Target, a HEAT repeat-containing protein from Pseudomonadota (possibly a single domain): MSHYSKEELDRLLKSTDKNIVIDALMYLCFNIDDPEWIQDKCIEAIESGKDEDVRGLGITCIGHVARMYSQINRKKVMPVLEHQLSNESLSGRAQDALDDIESFVK

Starting antibody Fv: VH: EVKLQESGGGLVQPGGSMKLSCVASGFTFSKSVMSWVRQSPEKGLEWVAEIDYKSKNYATHYAESVKGKFIISRDDSKSRLYLQMNSLRAEDTGIYYCVLRRGKDSVKFYWGQGTSVTVSS VL: DIQLTQSPAFMAASPGEKVTITCSVSSSILQLPLHWYQQKSETSPKPWIYGTSMLASGVPVRFSGSGSGTSYSLTISSMEAEDAATYYCQQSWSLPLTFGGGTKLEIK

The two are predicted to dock like this:
């Protein structure tokens, strides 16, 4: 059974292989019980990612955090998601994440 | 609201050809991954093919069972997805669904209502 | 190819019973690309649970999903008559996308 620490995940997230980064994001989203840390990594992926699949996954994972924890850091998260509404390729995912926040976060 | 409507199904003899169509609205079709999924009593739900969007060079992928006889295509100007089915056999009988996701990392899949294909002599 | 095996293939439950349906995956996957659908007679499959545990819009909170690796489940905490349907799991980890064989759930 594979278990990655936050330190290992930080290294994997810096990989030049997008599949490694995607796998790391999928893992941390469900397997690290630290929603603030998860949100920070997702925001980094959205803002610093070069690949649309990586950036889209960052957005999707924020929606999952909202669903799982019923809490998000609105101050950090909302500007990032709202900015992506003007990005044609990511706007659908951004709207889906905003809908999750509206539905599940108090 | 995402809406997908399939058409073009019906009865066809073995060895025949048929072209399915799906018209789409309520999303940016040109930025969506489009797929066909079929359902039959014998095989259950079976992914058939998918086609990426323009910035992914319209890359296509097929299930092994249909490779070489089915051709997926799209017309972004009409928001339409197509499936050309050739050399049809009884095992291709089923309900064919148009399926959409916004990208390969997306978890939300949107389904049409399906069109029925029967391959029978 | 990744094979999904659902268990049981058929079950019936009385109103108020807890129901658990399992999806066994032939090789380990992550939770995000594992999904559940509900299908009733004469309709297309409806997205029900995304990414192992995210309920689709309009799905009652009595539904939940969980799992990791090779073992995933859908749970109904208290069965209601409207929950009678066939449930499918699906993976989007790799192509070909594959589906479980379904679990037909009936109300007693």
């Amino acid at each position: 059974m594979s278990h990655y620490s936050k330190e290992e995940l930080d290294r994997l997230l810096k990989s030049t292989d997008k599949n490694i980064v995607i796998d790391a994001l999928m893992y941390l989203c469900f397997n690290i019980d630290d929603p603030e840390w998860i949100q920070d990594k997702c925001i980094e992926a959205i803002e610093s990612g070069k690949d649309e699949d990586v950036r889209g996954l960052g957005i999707t994972c924020i929606g999952h955090v909202a669903r799982m924890y019923s809490q998000i850091n609105r101050k950090k998260v909302m500007p990032v998601l709202e900015h992506q509404l003007s990005n044609e390729s990511l706007s659908g995912r951004a709207q889906d994440a905003l809908d999750d926040i509206e539905s599940f976060v108090k | 609201e995402v809406k997908l409507q399939e058409s073009g199904g019906g009865l066809v003899q073995p060895g025949g050809s048929m072209k399915l169509s799906c018209v789409a609205s309520g999303f940016t079709f040109s930025k969506s991954v489009m797929s066909w999924v079929r359902q039959s009593p014998e095989k259950g739900l079976e992914w058939v093919a998918e086609i990426d969007y323009k910035s992914k060079n319209y890359a296509t992928h097929y299930a092994e069972s249909v490779k070489g006889k089915f051709i997926i295509s799209r017309d972004d100007s009409k928001s339409r997805l197509y499936l050309q089915m050739n050399s049809l056999r009884a095992e291709d009988t089923g309900i064919y669904y148009c399926v959409l996701r916004r990208g390969k990392d997306s978890v939300k899949f949107y389904w049409g209502q399906g069109t029925s294909v029967t391959v029978s002599s | 190819d990744i094979q999904l095996t659902q268990s049981p293939a058929f079950m019936a439950a009385s109103p108020g019973e807890k129901v658990t349906i399992t999806c066994s995956v032939s090789s380990s996957i992550l939770q995000l690309p594992l999904h559940w659908y509900q299908q009733k007679s004469e309709t297309s499959p409806k997205p029900w649970i995304y990414g192992t545990s995210m309920l689709a819009s309009g799905v009652p909170v009595r539904f939940s999903g969980s799992g990791s690796g090779t073992s995933y489940s859908l749970t109904i905490s208290s069965m209601e008559a409207e929950d009678a349907a066939t449930y499918y799991c699906q993976q989007s980890w790799s192509l070909p996308l594959t589906f479980g064989g379904g679990t037909k759930l009936e109300i007693k």

The site is mostly helical. Met26, Tyr27 and Phe30 form a hydrophobic patch facing the light chain, with His64 and Arg67 nearby. The heavy chain meets a more polar surface: Glu52, Asp53, the Glu88–Ser89 loop, and a helix carrying Arg93, Asp96 and Asp100.

Binder residues are prefixed H: or L: and numbered sequentially along each chain; unprefixed residues are the target's. All structures and binding changes here come from computation, not experiment.

## Mutant 1: L:S53E

L:Ser53, in CDR-L2, grazes Phe30 and His64. With glutamate there, predicted binding is greatly reduced, and no reliable complex emerges. A larger, charged group probably fits poorly beside these rings.

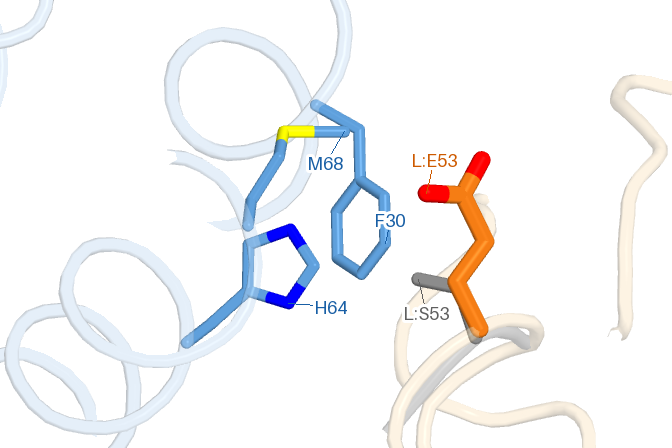
L:S53E overlaid on the incumbent's pose near Phe30, His64 and Met68, with the old side chain gray, the new one orange and target residues blue. Dashes in these pictures mark polar contacts in a single prediction; a bond that most other predictions lack is treated as absent in the text.

## Mutant 2: H:D105Q + L:P33Q

H:Asp105, in CDR-H3, forms a salt bridge with Arg93, rests against Leu57 and hydrogen-bonds to its backbone, but lies near the like-charged Asp53. L:Pro33 brushes Met26. The pair greatly reduces predicted binding, leaving the pose uncertain. Either the longer side chain or the loss of proline's rigidity could be responsible.

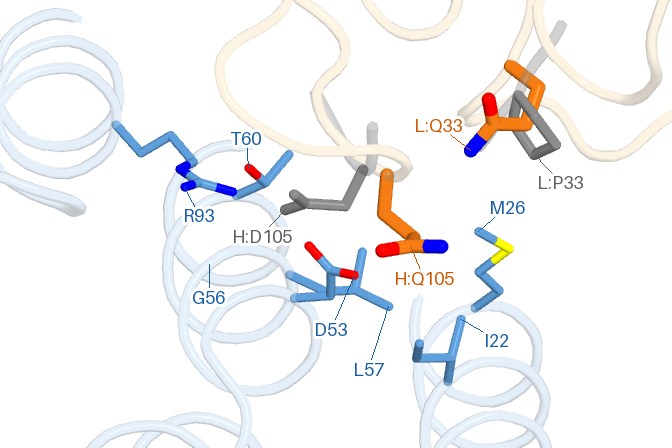
H:D105Q + L:P33Q, with Met26, Asp53, Leu57 and Arg93.

## Mutant 3: L:L30K

L:Leu30, in CDR-L1, lies against Met26 and Tyr27. Predicted binding is essentially unchanged by lysine, so the incumbent stays. The Met26 contact persists, presumably through lysine's aliphatic stem, while the Tyr27 contact goes and L:Leu32 leaves Met26.

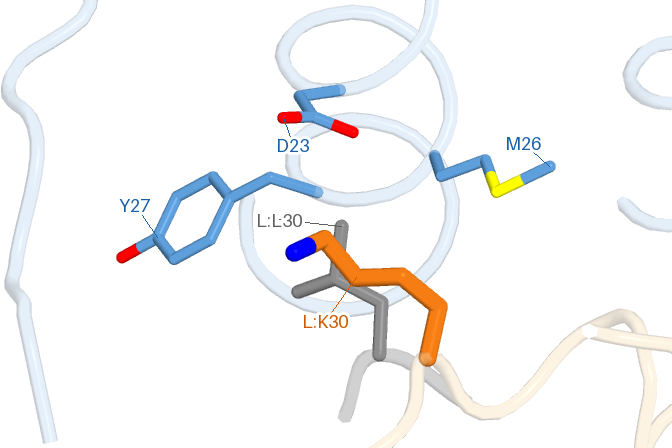
L:L30K beside Asp23, Met26 and Tyr27.

## Mutant 4: L:L32G + L:T52V

L:Leu32 sits against Met26 and Phe30, and L:Thr52 just reaches Phe30. Predicted binding is sharply reduced, with no dependable pose. Stripping leucine from the hydrophobic patch is the likelier cause, though the mutations are not separated.

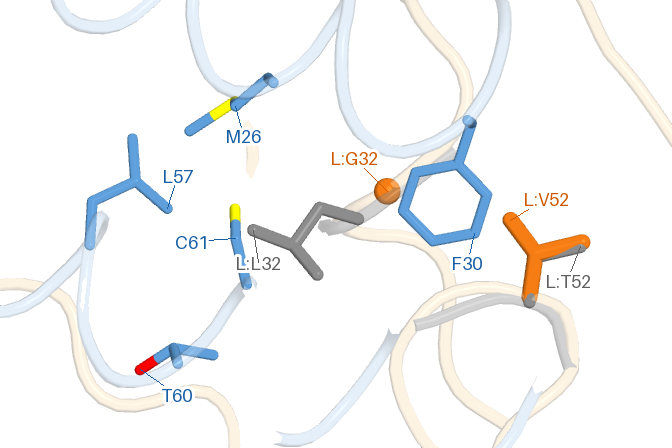
L:L32G + L:T52V overlaid on the incumbent's pose, near Met26 and Phe30.

## Mutant 5: H:G103E

H:Gly103 makes only glancing contact with Arg93. Glutamate greatly reduces predicted binding, and the Fv cannot be placed reliably. Despite the nearby positive charge, the loop may need glycine's small size or backbone freedom.

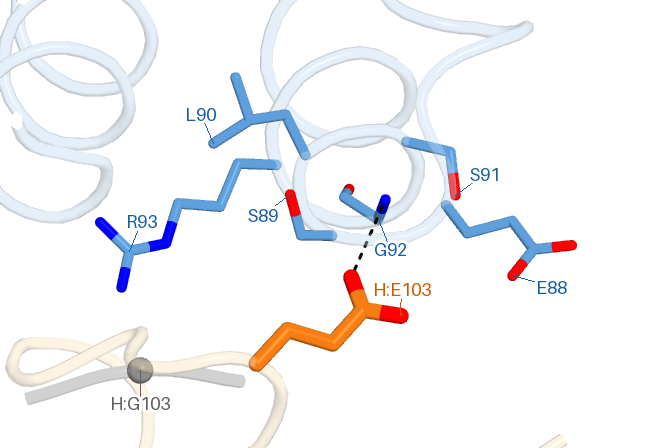
H:G103E beside the target segment from Glu88 to Arg93.

## Mutant 6: H:D105K

This reverses the charge of the aspartate that contacts Leu57 and pairs with Arg93. Predicted binding is heavily reduced, and no convincing pose remains. Lysine could complement Asp53, but it may be too long and would likely repel Arg93.

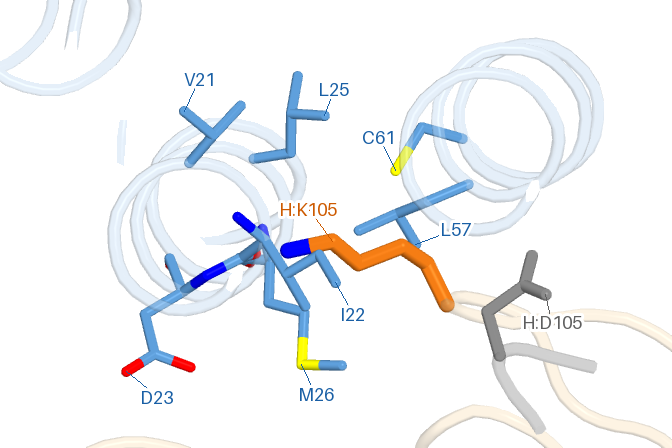
H:D105K overlaid on the incumbent's pose, near Ile22, Met26 and Leu57.

## Mutant 7: L:Q31E

L:Gln31 leans on Phe30 and hydrogen-bonds to the target's Asn31. With glutamate, predicted binding is reduced and the pose becomes doubtful. The shape is nearly identical, which points to the added charge or the lost amide donor.

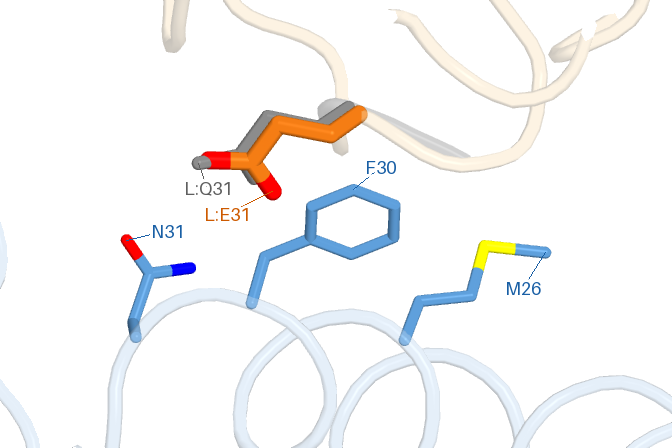
L:Q31E overlaid on the incumbent's pose, with target Met26, Phe30 and Asn31.

## Mutant 8: H:K31N + H:D105N

H:Lys31, in CDR-H1, rests on Glu88, while H:Asp105 sits by Leu57, Arg93 and Asp53. Predicted binding is greatly improved, and this becomes the incumbent.

H:Asn31 hydrogen-bonds to the Glu88 backbone and Ser91, and contacts Ser89. H:Asn105 trades the aspartate's contacts for one with Met26. CDR-H2 also engages, with hydrogen bonds from H:Tyr53 to Arg93 and from H:Ser55 to Glu52 and Ser89. Asparagine at H:105 removes the repulsion with Asp53 without the length of glutamine or lysine, which may help, but neither mutation can be credited alone.

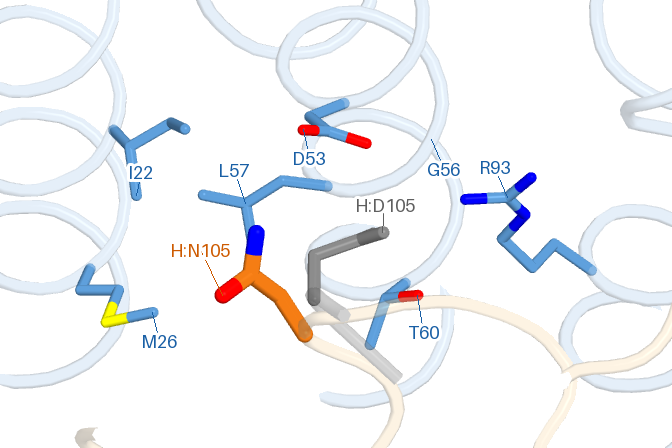
H:D105N, with Met26, Asp53, Leu57 and Arg93.

## Mutant 9: L:Y50Q

The framework residue L:Tyr50 has only marginal contact with Arg67. Glutamine improves predicted binding and is carried forward. It hydrogen-bonds to Arg67, probably because a flexible amide can orient an acceptor more easily than the ring could. Elsewhere, H:Lys108 gains a hydrogen bond to the Asp96 backbone, although H:Lys104 approaches the like-charged Lys18.

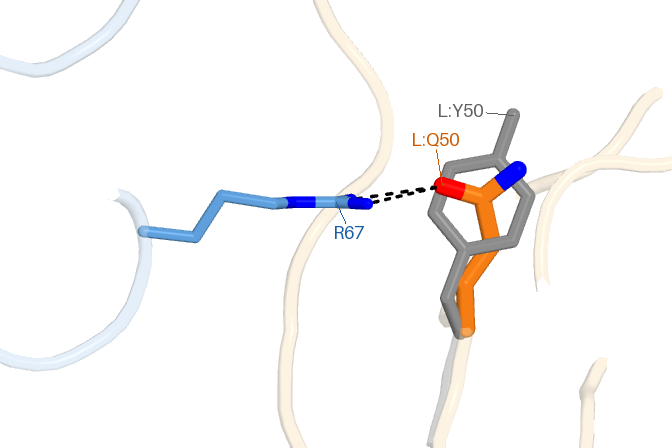
L:Y50Q beside Arg67.

## Mutant 10: L:L32D

Aspartate replaces the leucine lying against Met26 and Phe30. Predicted binding is greatly reduced, without a credible pose. Burying a carboxylate here should be costly, and the result fits the earlier glycine mutant in suggesting a need for hydrophobic bulk.

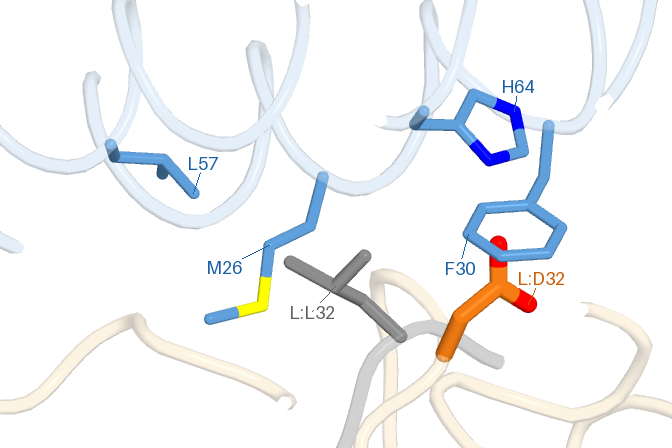
L:L32D overlaid on the incumbent's pose, near Met26, Phe30 and His64.

## Mutant 11: H:Y110F

H:Tyr110 hydrogen-bonds to Asp96, and phenylalanine lacks its hydroxyl. Predicted binding is about the same, and the incumbent keeps tyrosine. The new ring makes no consistent target contact, so that bond seems to add little, perhaps because other residues also hold Asp96.

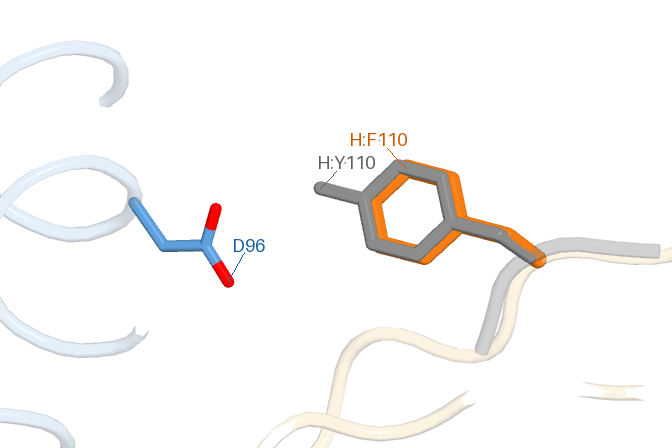
H:Y110F beside Asp96.

## Mutant 12: L:L55Y

L:Leu55 hydrogen-bonds to Arg67 through its own backbone. Tyrosine leaves predicted binding much reduced and the pose unresolved. The contacts do not explain this, since tyrosine has the same backbone; its ring might disturb CDR-L2.

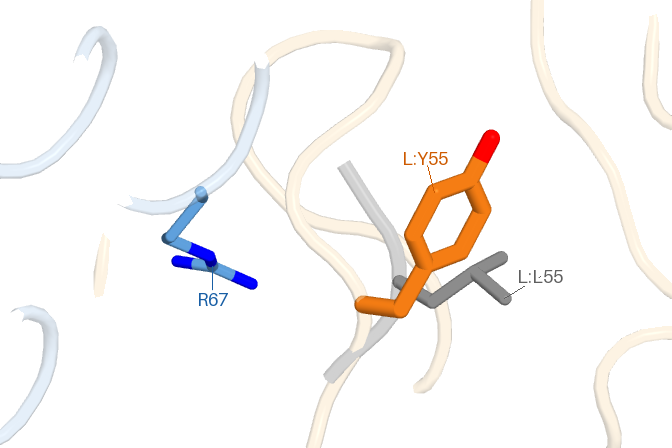
L:L55Y overlaid on the incumbent's pose, beside Arg67.

## Mutant 13: H:Y53R + L:L30I

H:Tyr53 lies against Glu52 and hydrogen-bonds to both it and Arg93. L:Leu30 now touches Met1, Asp23, Met26 and Tyr27. Together, the mutations greatly reduce predicted binding, and no trustworthy pose is found. Since L:30 tolerated lysine, I suspect arginine beside Arg93, although isoleucine's branching could also matter.

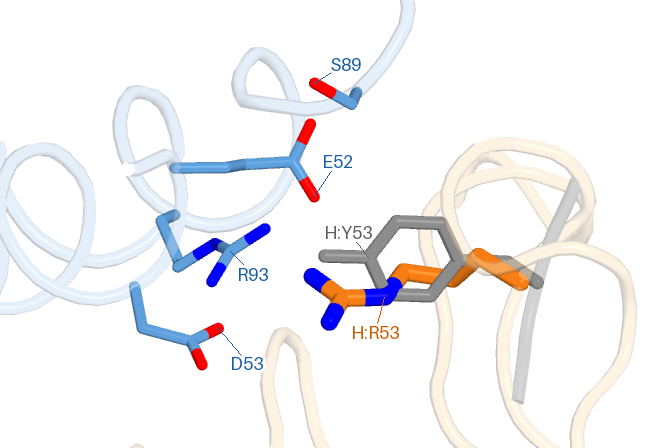
H:Y53R overlaid on the incumbent's pose, with Glu52, Asp53, Ser89 and Arg93.

## Mutant 14: H:K108R

H:Lys108 lies along Asp96, hydrogen-bonds to its backbone and forms a salt bridge with Asp100. Predicted binding is improved with arginine, giving a new incumbent.

H:Arg108 keeps the salt bridge and the Asp96 packing, but loses the backbone bond and comes near the like-charged Arg67. H:Val107 and L:Leu32 gain contact with His64, while H:Tyr53 stops packing against Glu52. The gain may come from the broader guanidinium group or from the closer fit around His64.

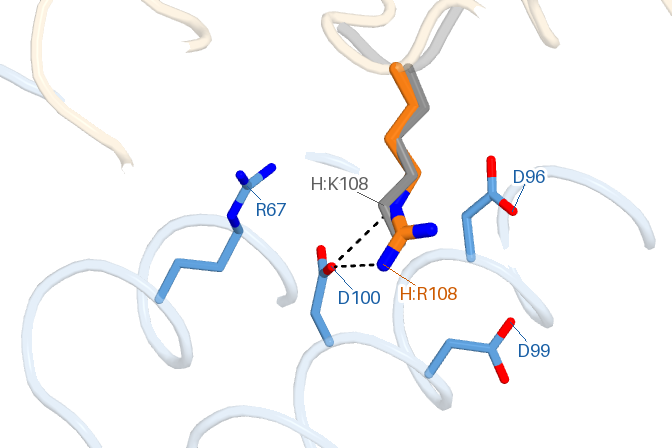
H:K108R among Arg67, Asp96, Asp99 and Asp100.

## Mutant 15: H:R108D

Aspartate replaces the arginine that touches Asp96 and pairs with Asp100 near Arg67. Predicted binding is severely reduced, and no firm pose survives. Both lysine and arginine suit this acidic stretch, so charge repulsion is the likely explanation.

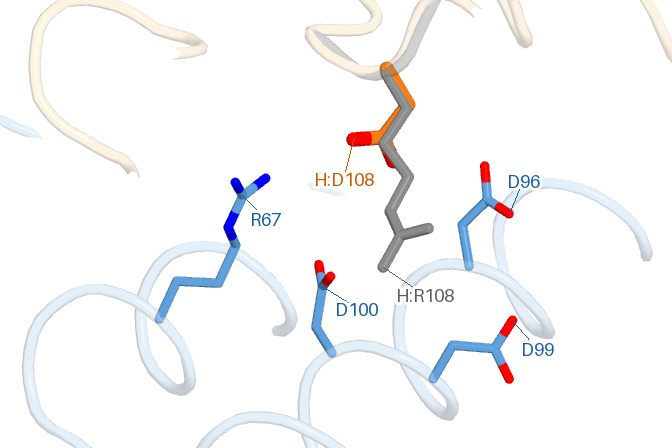
H:R108D overlaid on the incumbent's pose, with Arg67, Asp96, Asp99 and Asp100.

## Mutant 16: H:R102H

H:Arg102 lies across Gly92, Arg93 and Asp96, hydrogen-bonding to the Gly92 backbone and forming a salt bridge with Asp96. Histidine greatly reduces predicted binding. It still touches Gly92, and its backbone hydrogen-bonds to Arg93, but the salt bridge is gone. So are both H:Ser55 hydrogen bonds and the contact between H:Asn105 and Met26. Arginine's reach and charge appear to steady the wider interface.

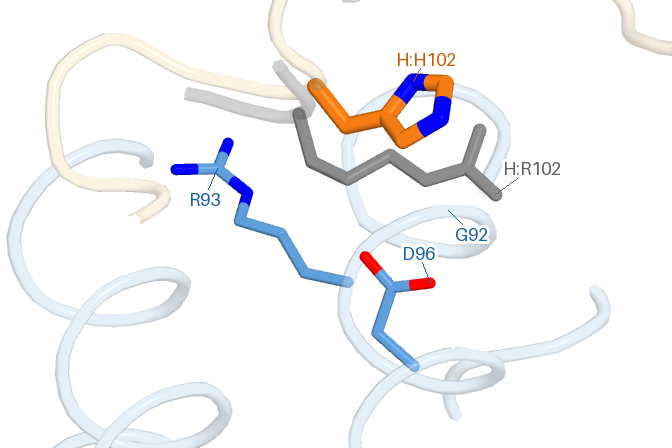
H:R102H with Gly92, Arg93 and Asp96.

## The resulting design

Mutant 14 is the best overall, carrying H:K31N + H:D105N + H:K108R + L:Y50Q. Its predicted binding is greatly improved over the start, and its interface is modelled with confidence.

Final sequence: VH: EVKLQESGGGLVQPGGSMKLSCVASGFTFSNSVMSWVRQSPEKGLEWVAEIDYKSKNYATHYAESVKGKFIISRDDSKSRLYLQMNSLRAEDTGIYYCVLRRGKNSVRFYWGQGTSVTVSS VL: DIQLTQSPAFMAASPGEKVTITCSVSSSILQLPLHWYQQKSETSPKPWIQGTSMLASGVPVRFSGSGSGTSYSLTISSMEAEDAATYYCQQSWSLPLTFGGGTKLEIK

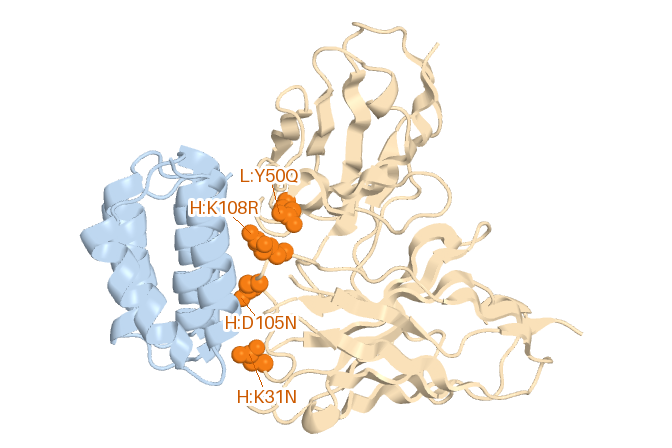
The final complex, with the target pale blue, the binder pale orange and the side chains that differ from the start as orange spheres.

## What this target wants

The predictions favor long, positive side chains facing Asp96 and Asp100, with arginine at both H:102 and H:108. Against Met26 and Phe30 they favor hydrophobic bulk, particularly L:Leu32, with L:Trp93 also contacting Met26.

Neutral polar groups suit the remaining surface: L:Gln50 for Arg67, L:Gln31 for the target's Asn31, and H:Tyr53 and H:Ser55 around Glu52. Asparagines at H:31 and H:105 are favored as a pair. L:30 tolerates lysine, and the H:Tyr110 hydroxyl appears dispensable.

The predictions argue against acidic residues near Phe30 (L:31, L:32 and L:53) or at H:108, and against glutamate at H:103, lysine at H:105 and tyrosine at L:55. A nearby opposite charge is not enough to justify a mutation; the side chain also has to suit its space and its other neighbours.